Q: A phenylalanine in a loop stands out at this site on an MD-2-related lipid-recognition domain-containing protein from spider mites (Tetranychidae). What does a nanobody make of it?

The target is: MYNQLYLLLSTLLISTCSALEYRDCGNGQVKGIKVDVCDSDQETCVLTKGKPFQVELDFIPEHDADSVTFHVSSLVFGFPVELPVENNDACGQNLIECPVKAGKRTKFTYEGKVDEAIPMSSVTVVFNLKSGDTELACVESDLELQDPTPEDKKEDEQLTHQEL

The starting nanobody, numbered sequentially, is: QVQLQESGGGLVQPGGSLRLSCAASGRSGTAIIASWFRQAPGKEREFVAVAAFSDGYKFYADSVQGRFTVSRDDAKNTVYLQMNSLKPEDTAVYYCAIEFKDPDGQDDGYWGQGTQVTVSA

Structure prediction before any mutation:
């Protein structure tokens, strides 16, 4: 009986450790960010290149929006460079509840992956949610990148090779 | 210790071509990213192109996609920007920037001095 309570408390404590440190570049719409592989007691989130990770962004938009796109930029020599995303339609992919309502606390979810070919060991990422030209949220975060281990490479070789 | 030197700028007519070069000298380590930026008078510096050397990744600003090509020559430690079908809107000072991987764990980025490109009838 009390062993089950002990497990529930342990699970609850583990789930609170995923918060990401970020800087607001919008108007304070973002209330929190969680990244499943990041530990909240670390100052800098460490991502493994080529390994998927899940982001949960919690925000309160200032504007109603029928459409939402997300945009990821990396600072390259101090300048934001928007990275290509195959499909940035958050509504169409059900990454967010649409339409978005001003003042309603809203959750955006996204599965990301850092390209294994990225040579840098650290990066500053700028993340935007937009509806047309209207900014719904903006955050900036510093991330560290580590190379995959031999174990990671075995998994990636099955997924990333295009043998013809 | 690393110094970047740009060359190949100049005056060209609309529809013409130029190739910019960015040569790194000094103790440079392994170059990991090369980028090109440009700045027109009275405007902010803007991104043009980036190449990552480990996988051949390249990415271009929409305004130059299909007209500009980044390449390199590892034997000469030189990065190029081939600019074709030039338009008056391409008139700017062009800057290269290269980030090198330092074996001691700090990646360092360097900027060139800039080279003027003028596209004028």
């Amino acid at each position: 009986m009390y062993n089950q309570l002990y497990l529930l408390l342990s699970t609850l404590l583990i789930s609170t450790c995923s918060a990401l440190e970020y800087r607001d570049c919008g108007n304070g719409q973002v209330k929190g960010i969680k990244v499943d592989v990041c530990d909240s007691d670390q100052e800098t989130c460490v991502l493994t290149k080529g390994k998927p990770f899940q982001v949960e962004l919690d925000f309160i938009p200032e504007h109603d929006a029928d459409s939402v796109t997300f945009h990821v930029s990396s600072l390259v020599f101090g300048f934001p460079v928007e990275l290509p995303v195959e499909n940035n339609d958050a509504c169409g992919q059900n990454l967010i509840e649409c339409p978005v309502k001003a003042g309603k606390r809203t959750k955006f979810t996204y599965e990301g992956k850092v390209d294994e070919a990225i040579p840098m060991s650290s990066v500053t990422v700028v993340f935007n949610l937009k509806s047309g030209d209207t900014e719904l949220a903006c955050v900036e975060s510093d991330l560290e990148l580590q190379d995959p281990t031999p174990e990671d490479k075995k998994e990636d070789e099955q997924l990333t090779h295009q043998e013809l | 210790q690393v110094q970047l030197q740009e060359s190949g700028g100049g005056l060209v007519q609309p529809g013409g071509s130029l190739r910019l070069s960015c040569a790194a000298s000094g103790r440079s380590g392994t170059a990991i990213i090369a980028s090109w930026f440009r700045q027109a008078p009275g405007k902010e510096r803007e991104f043009v192109a980036v190449a990552a050397f480990s996988d051949g990744y390249k990415f271009y600003a929409d305004s130059v996609q299909g007209r500009f090509t980044v390449s390199r020559d590892d034997a000469k430690n030189t990065v190029y920007l081939q600019m074709n079908s030039l338009k008056p809107e391409d008139t700017a000072v062009y800057y290269c920037a290269i980030e090198f991987k330092d074996p001691d764990g700090q990646d360092d980025g360097y900027w060139g001095q800039g080279t003027q490109v003028t596209v004028s009838a």

A: That residue, target F77, meets binder S35, A97, E99 and W111. Binder framework residues cover the target's strand residues V76, F79 and V81, while CDR1 and CDR2 reach its loop at P119 and M120. Each variant is compared with the template, the best design so far. All structures and binding outcomes here are computed, not measured.

Q: How is binding affected by S54I+Y110W?

A: Negatively, the prediction says. Binder S54 in CDR2 only grazes target A117 and P119, and Y110 in CDR3 has no steady contact. Both swaps add bulk, but the variant has no reliable pose to show what goes amiss.

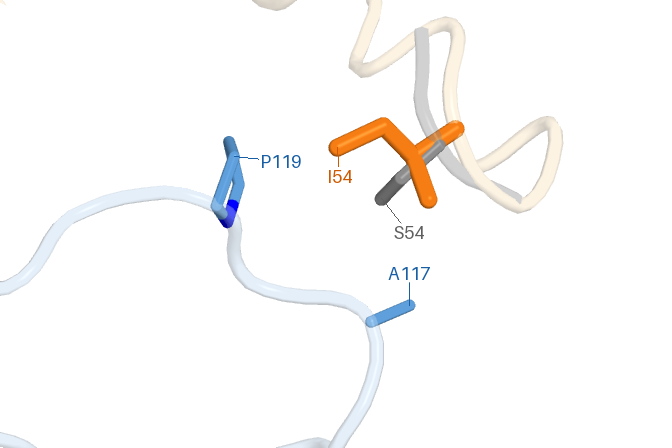
S54I overlaid on the template's pose near target A117 and P119, with the old side chain gray, the new one orange and target residues blue. Each close-up shows one of several predicted models, with close polar atoms joined by dashes; the text follows the consensus of the predictions, so the two can differ.

Q: True or false: Y57N+F59Y+A97M would cost the binder some binding.

A: True, binding is predicted to fall. Binder F59 rests on target P84 and A97 on F77, while Y57 has no steady partner. A hydroxyl or a longer side chain might disturb those nonpolar contacts, though the new pose is too uncertain to tell.

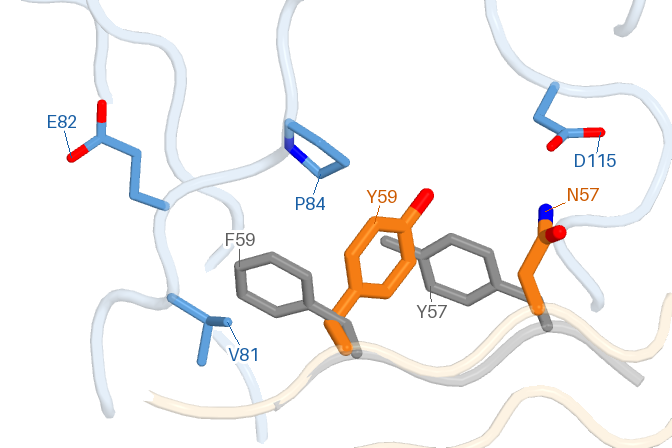
F59Y and Y57N overlaid on the template's pose, with target V81, E82, P84 and D115.

Q: Would S35T+F59Y+D107R bind better or worse than the template?

A: Worse, as modelled, with no dependable pose. Binder S35 gains a methyl beside target F77, and D107, which hydrogen-bonds to target S121, reverses its charge. F59Y appears in a setback again, but never alone.

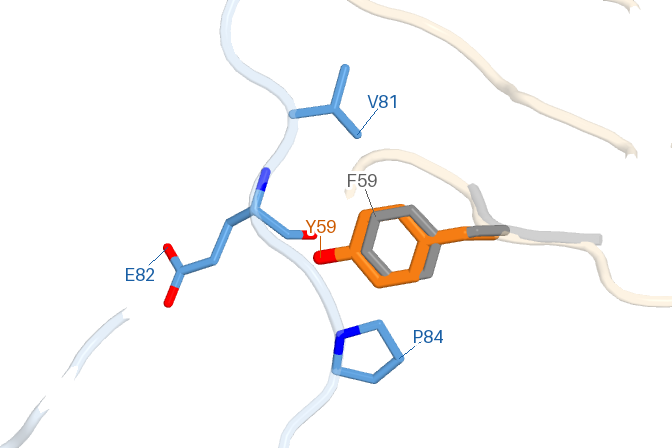
F59Y overlaid on the template's pose, with target V81, E82 and P84.

Q: Does I98V+Y110E sacrifice binding strength?

A: Yes, predicted strength drops. In CDR3, I98 merely brushes target F77 and Y110 has no steady contact. The variant cannot be placed confidently, and the old contacts don't explain why.

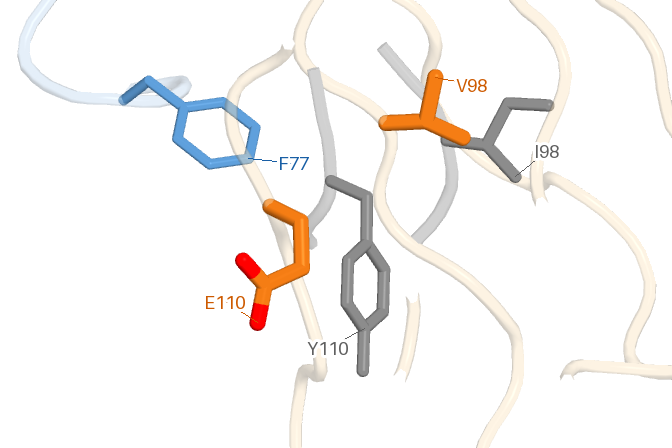
I98V and Y110E, with target F77.

Q: Where does D55N+Y57N stand relative to the template?

A: Ahead in predicted binding, so it becomes the template. In CDR2, D55 only skims target A117, whereas N55 sits against it and hydrogen-bonds to its backbone. N57 lightly touches target D115. An amide can donate a hydrogen bond where a carboxylate cannot, and shedding negative charge may suit this acidic stretch, though the swaps share the credit.

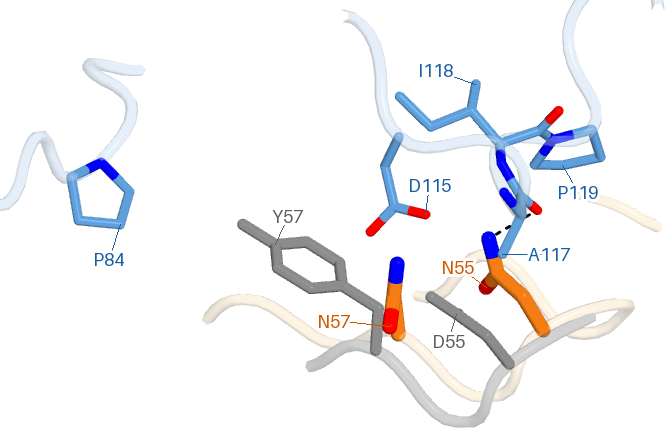
D55N and Y57N, with target P84, D115, A117, I118 and P119.

Q: How does A52M+A97S affect binding?

A: Very negatively in the model, which finds no reliable pose. Binder A52 lies against target P119 and A97 against F77. Methionine may be too large for the first spot, and serine too polar for the second.

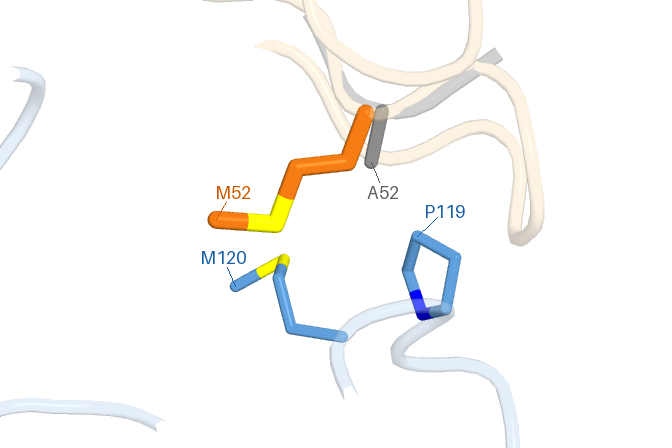
A52M overlaid on the template's pose, with target P119 and M120.

Q: True or false: S35N+N55S+E99S would cost binding.

A: True, and the predicted loss is large. Binder S35 and E99 both touch target F77, and serine at 55 may be too short for the bond to target A117. With no trustworthy pose, the blame cannot be divided.

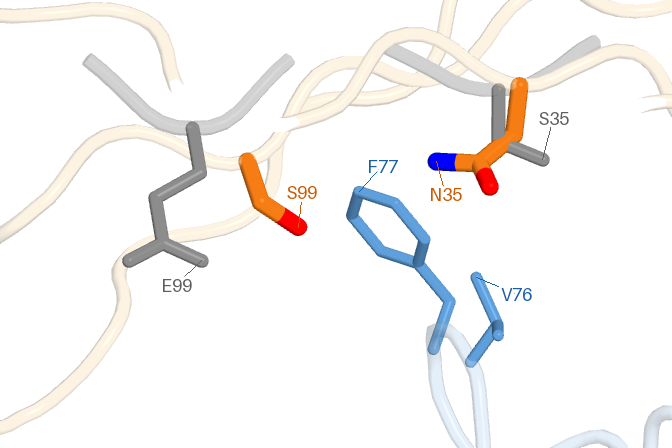
S35N and E99S, with target V76 and F77.

Q: Would S54M+I98V bind better or worse?

A: Worse, by prediction, and its placement is uncertain. Binder S54 has only faint contact with target A117 and P119, as does I98 with F77. Either another bulky hydrophobe at 54 or the repeated I98V could be responsible.

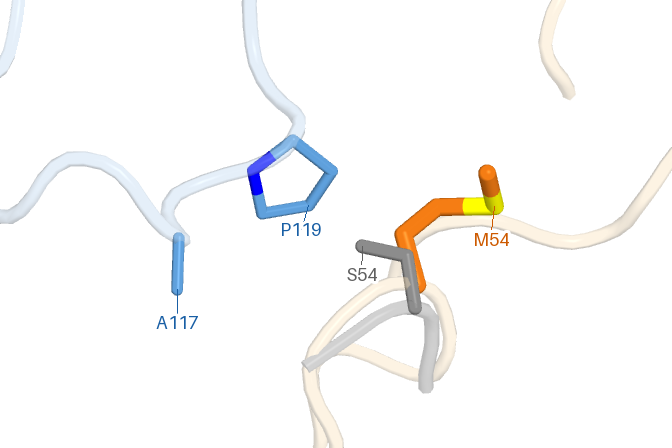
S54M overlaid on the template's pose, with target A117 and P119.

Q: Does A52E+N55D+E99Q sacrifice strength?

A: Yes, a great deal of computed strength, and no clear pose emerges. Binder 52 takes on bulk and charge against target P119, 55 loses the amide that bonds to A117, and 99 turns neutral beside F77. Two added carboxylates may suit this loop poorly.

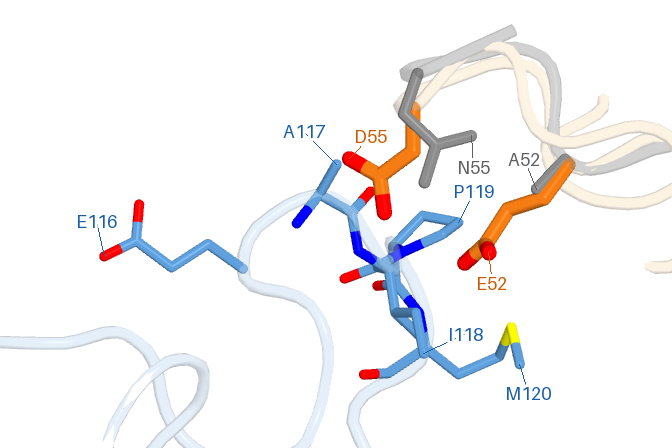
N55D and A52E overlaid on the template's pose, with target E116 through M120.

Q: Where does I33L+A52G stand?

A: Ahead, as predicted, and both swaps carry forward. In CDR1, I33 contacts target M120, while L33 also reaches F77 and P119. G52 retains only a light touch on P119, and the pose shifts. Binder V50 now meets P119, and N55 and N57 hydrogen-bond to the target backbone at P119 and E116, respectively. Removing the methyl at 52 plausibly lets the loop settle closer, though leucine may contribute too.

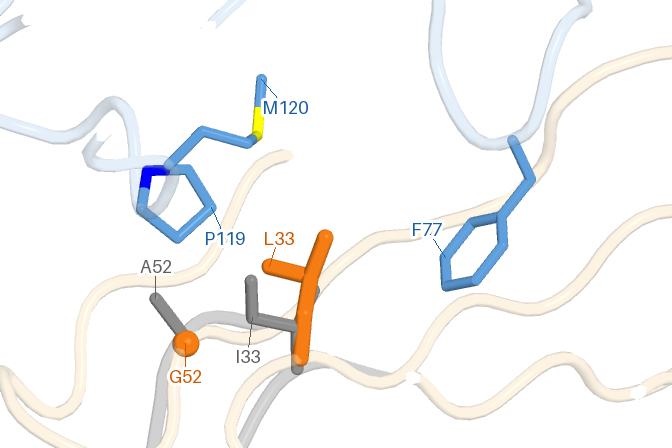
I33L and A52G, with the old binder overlaid on the new pose and target F77, P119 and M120 drawn.

Q: What does S54D+K58A+F100V do to binding?

A: It improves predicted binding, making this the template. Binder positions 54 and 100 lack steady contacts before and after. K58 grazes target A117, A58 grazes P119 as well, and binder L33 loses its contact with F77. These small changes don't explain the gain.

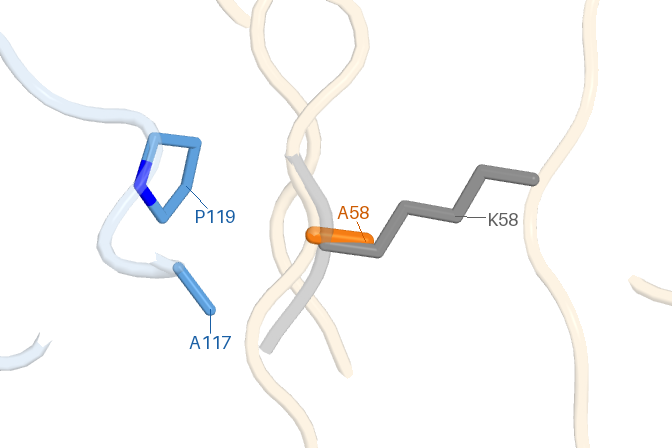
K58A, with target A117 and P119.

Q: True or false: G29S+G109E would cost binding.

A: False; predicted binding is about the same, and the template stays. Position 29 in CDR1 has no steady contact either way. In CDR3, E109 leans on target F77, which G109 only brushes, and binder L33 picks up P119. The extra contact brings no evident benefit.

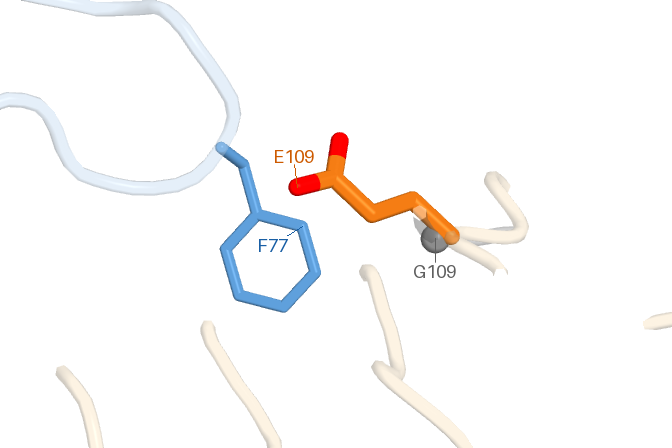
G109E, with target F77.

Q: Would A51V+N57I bind better or worse?

A: Far worse, the model predicts. Binder 51 just skims target P119 as either residue. N57 bonds to the backbone of target E116 and touches A117 and P119, but I57 keeps only A117. Binder V50 also loses target V76 and M120. Isoleucine's side chain cannot hydrogen-bond, a likely part of the cost.

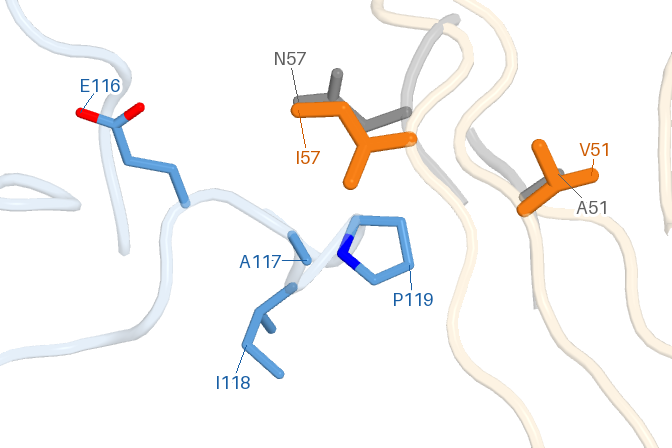
N57I and A51V, with target E116, A117, I118 and P119.

Q: Does N55L+A58E+E99D sacrifice strength?

A: Yes, the predicted loss is large, and no pose is dependable. Leucine lacks the amide of binder N55, which bonds to the backbone of target P119. E58 puts charge near target A117 and P119, and D99 shortens a side chain touching F77. Any of these could matter.

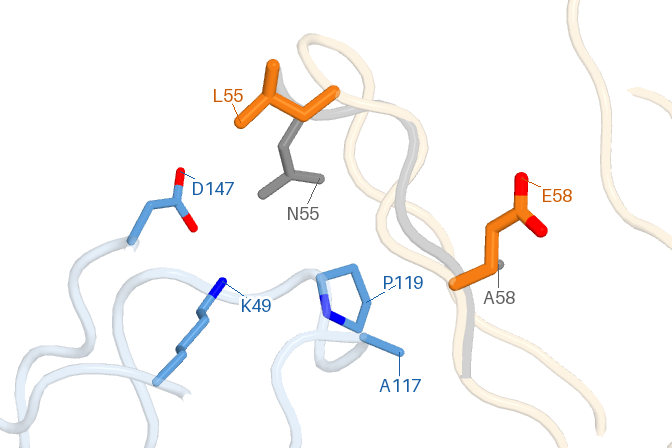
N55L and A58E overlaid on the template's pose, with target K49, A117, P119 and D147.

Q: Where does E99R+Q106N stand?

A: Level in predicted binding, so the template is kept. Binder R99 lies against target F77 as E99 does, and 106 has no steady contact either way. Since charge reversal is tolerated, the side chain's nonpolar stem may be what F77 uses.

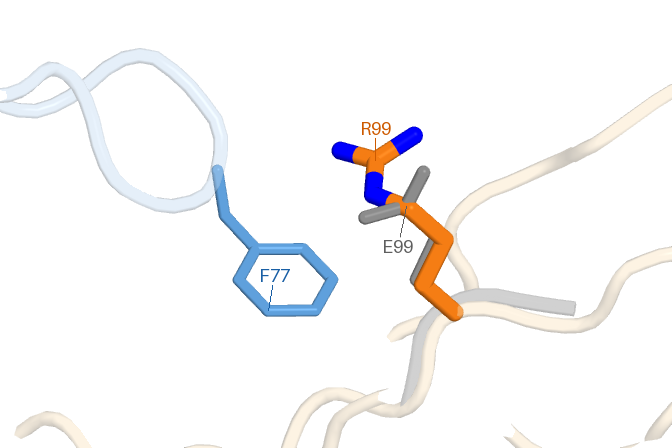
E99R, with target F77.

Q: How is binding affected by L33M+N57L?

A: Very negatively, as computed. Binder M33 keeps target M120, but L57 holds only A117, losing P119 and the bond to E116. Binder N55 moves its bond from P119 to A117, F47 loses target V76, and V50 loses M120, although I32 gains P119 and M120. The parallel with N57I suggests that the amide at 57 helps seat the interface, but neither swap appears alone.

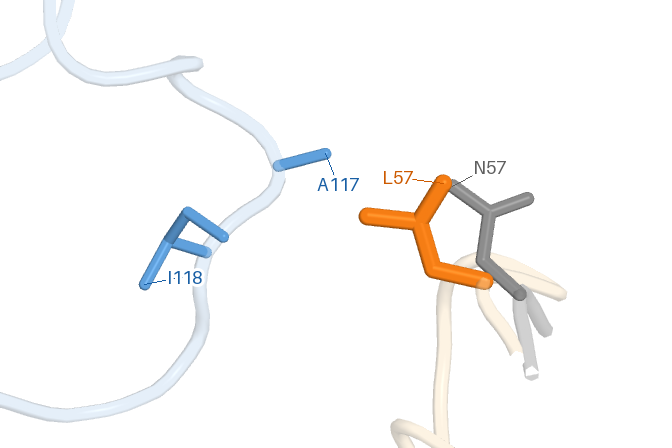
N57L, with the old binder overlaid on the new pose and target A117 and I118 drawn.

Q: Which design is best overall?

A: The one carrying I33L+A52G+S54D+D55N+Y57N+K58A+F100V. Its predicted binding is far better than the start's, with moderate confidence in the interface.

Its sequence is: QVQLQESGGGLVQPGGSLRLSCAASGRSGTAILASWFRQAPGKEREFVAVAGFDNGNAFYADSVQGRFTVSRDDAKNTVYLQMNSLKPEDTAVYYCAIEVKDPDGQDDGYWGQGTQVTVSA

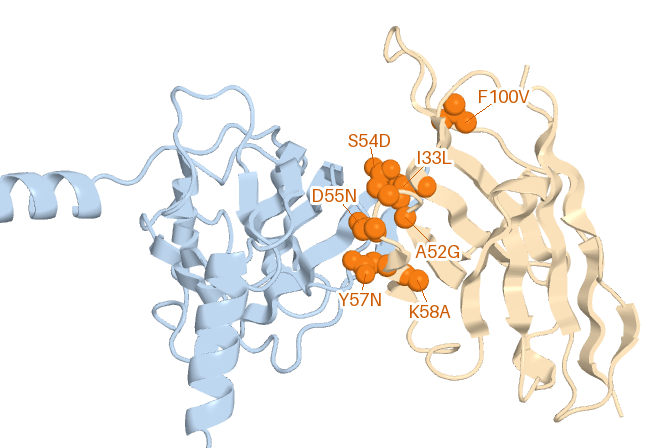
The final complex, with the target pale blue, the binder pale orange and side chains that differ from the start as orange spheres.

Q: What does this target want from a binder?

A: The predictions favor a largely nonpolar surface with hydrogen bonds at its edge. Binder F37, R45, F47 and W111 cover the target's V76, F77, F79 and V81 patch. Around target F77, they favor keeping small S35 and A97, with a long side chain of either charge at 99. Hydrophobic L33, V50 and F59 meet target I118 through M120, with F59 also covering L83 and P84. Glycine at 52 appears to leave room for target P119, while asparagines at 55 and 57 bond to the backbone of that loop.

The swaps always come in groups, so the cautions are inferences: avoid bulk at binder 52, large hydrophobes at 54, tyrosine at 59, and trading the amide at 55 or 57 for an aliphatic side chain.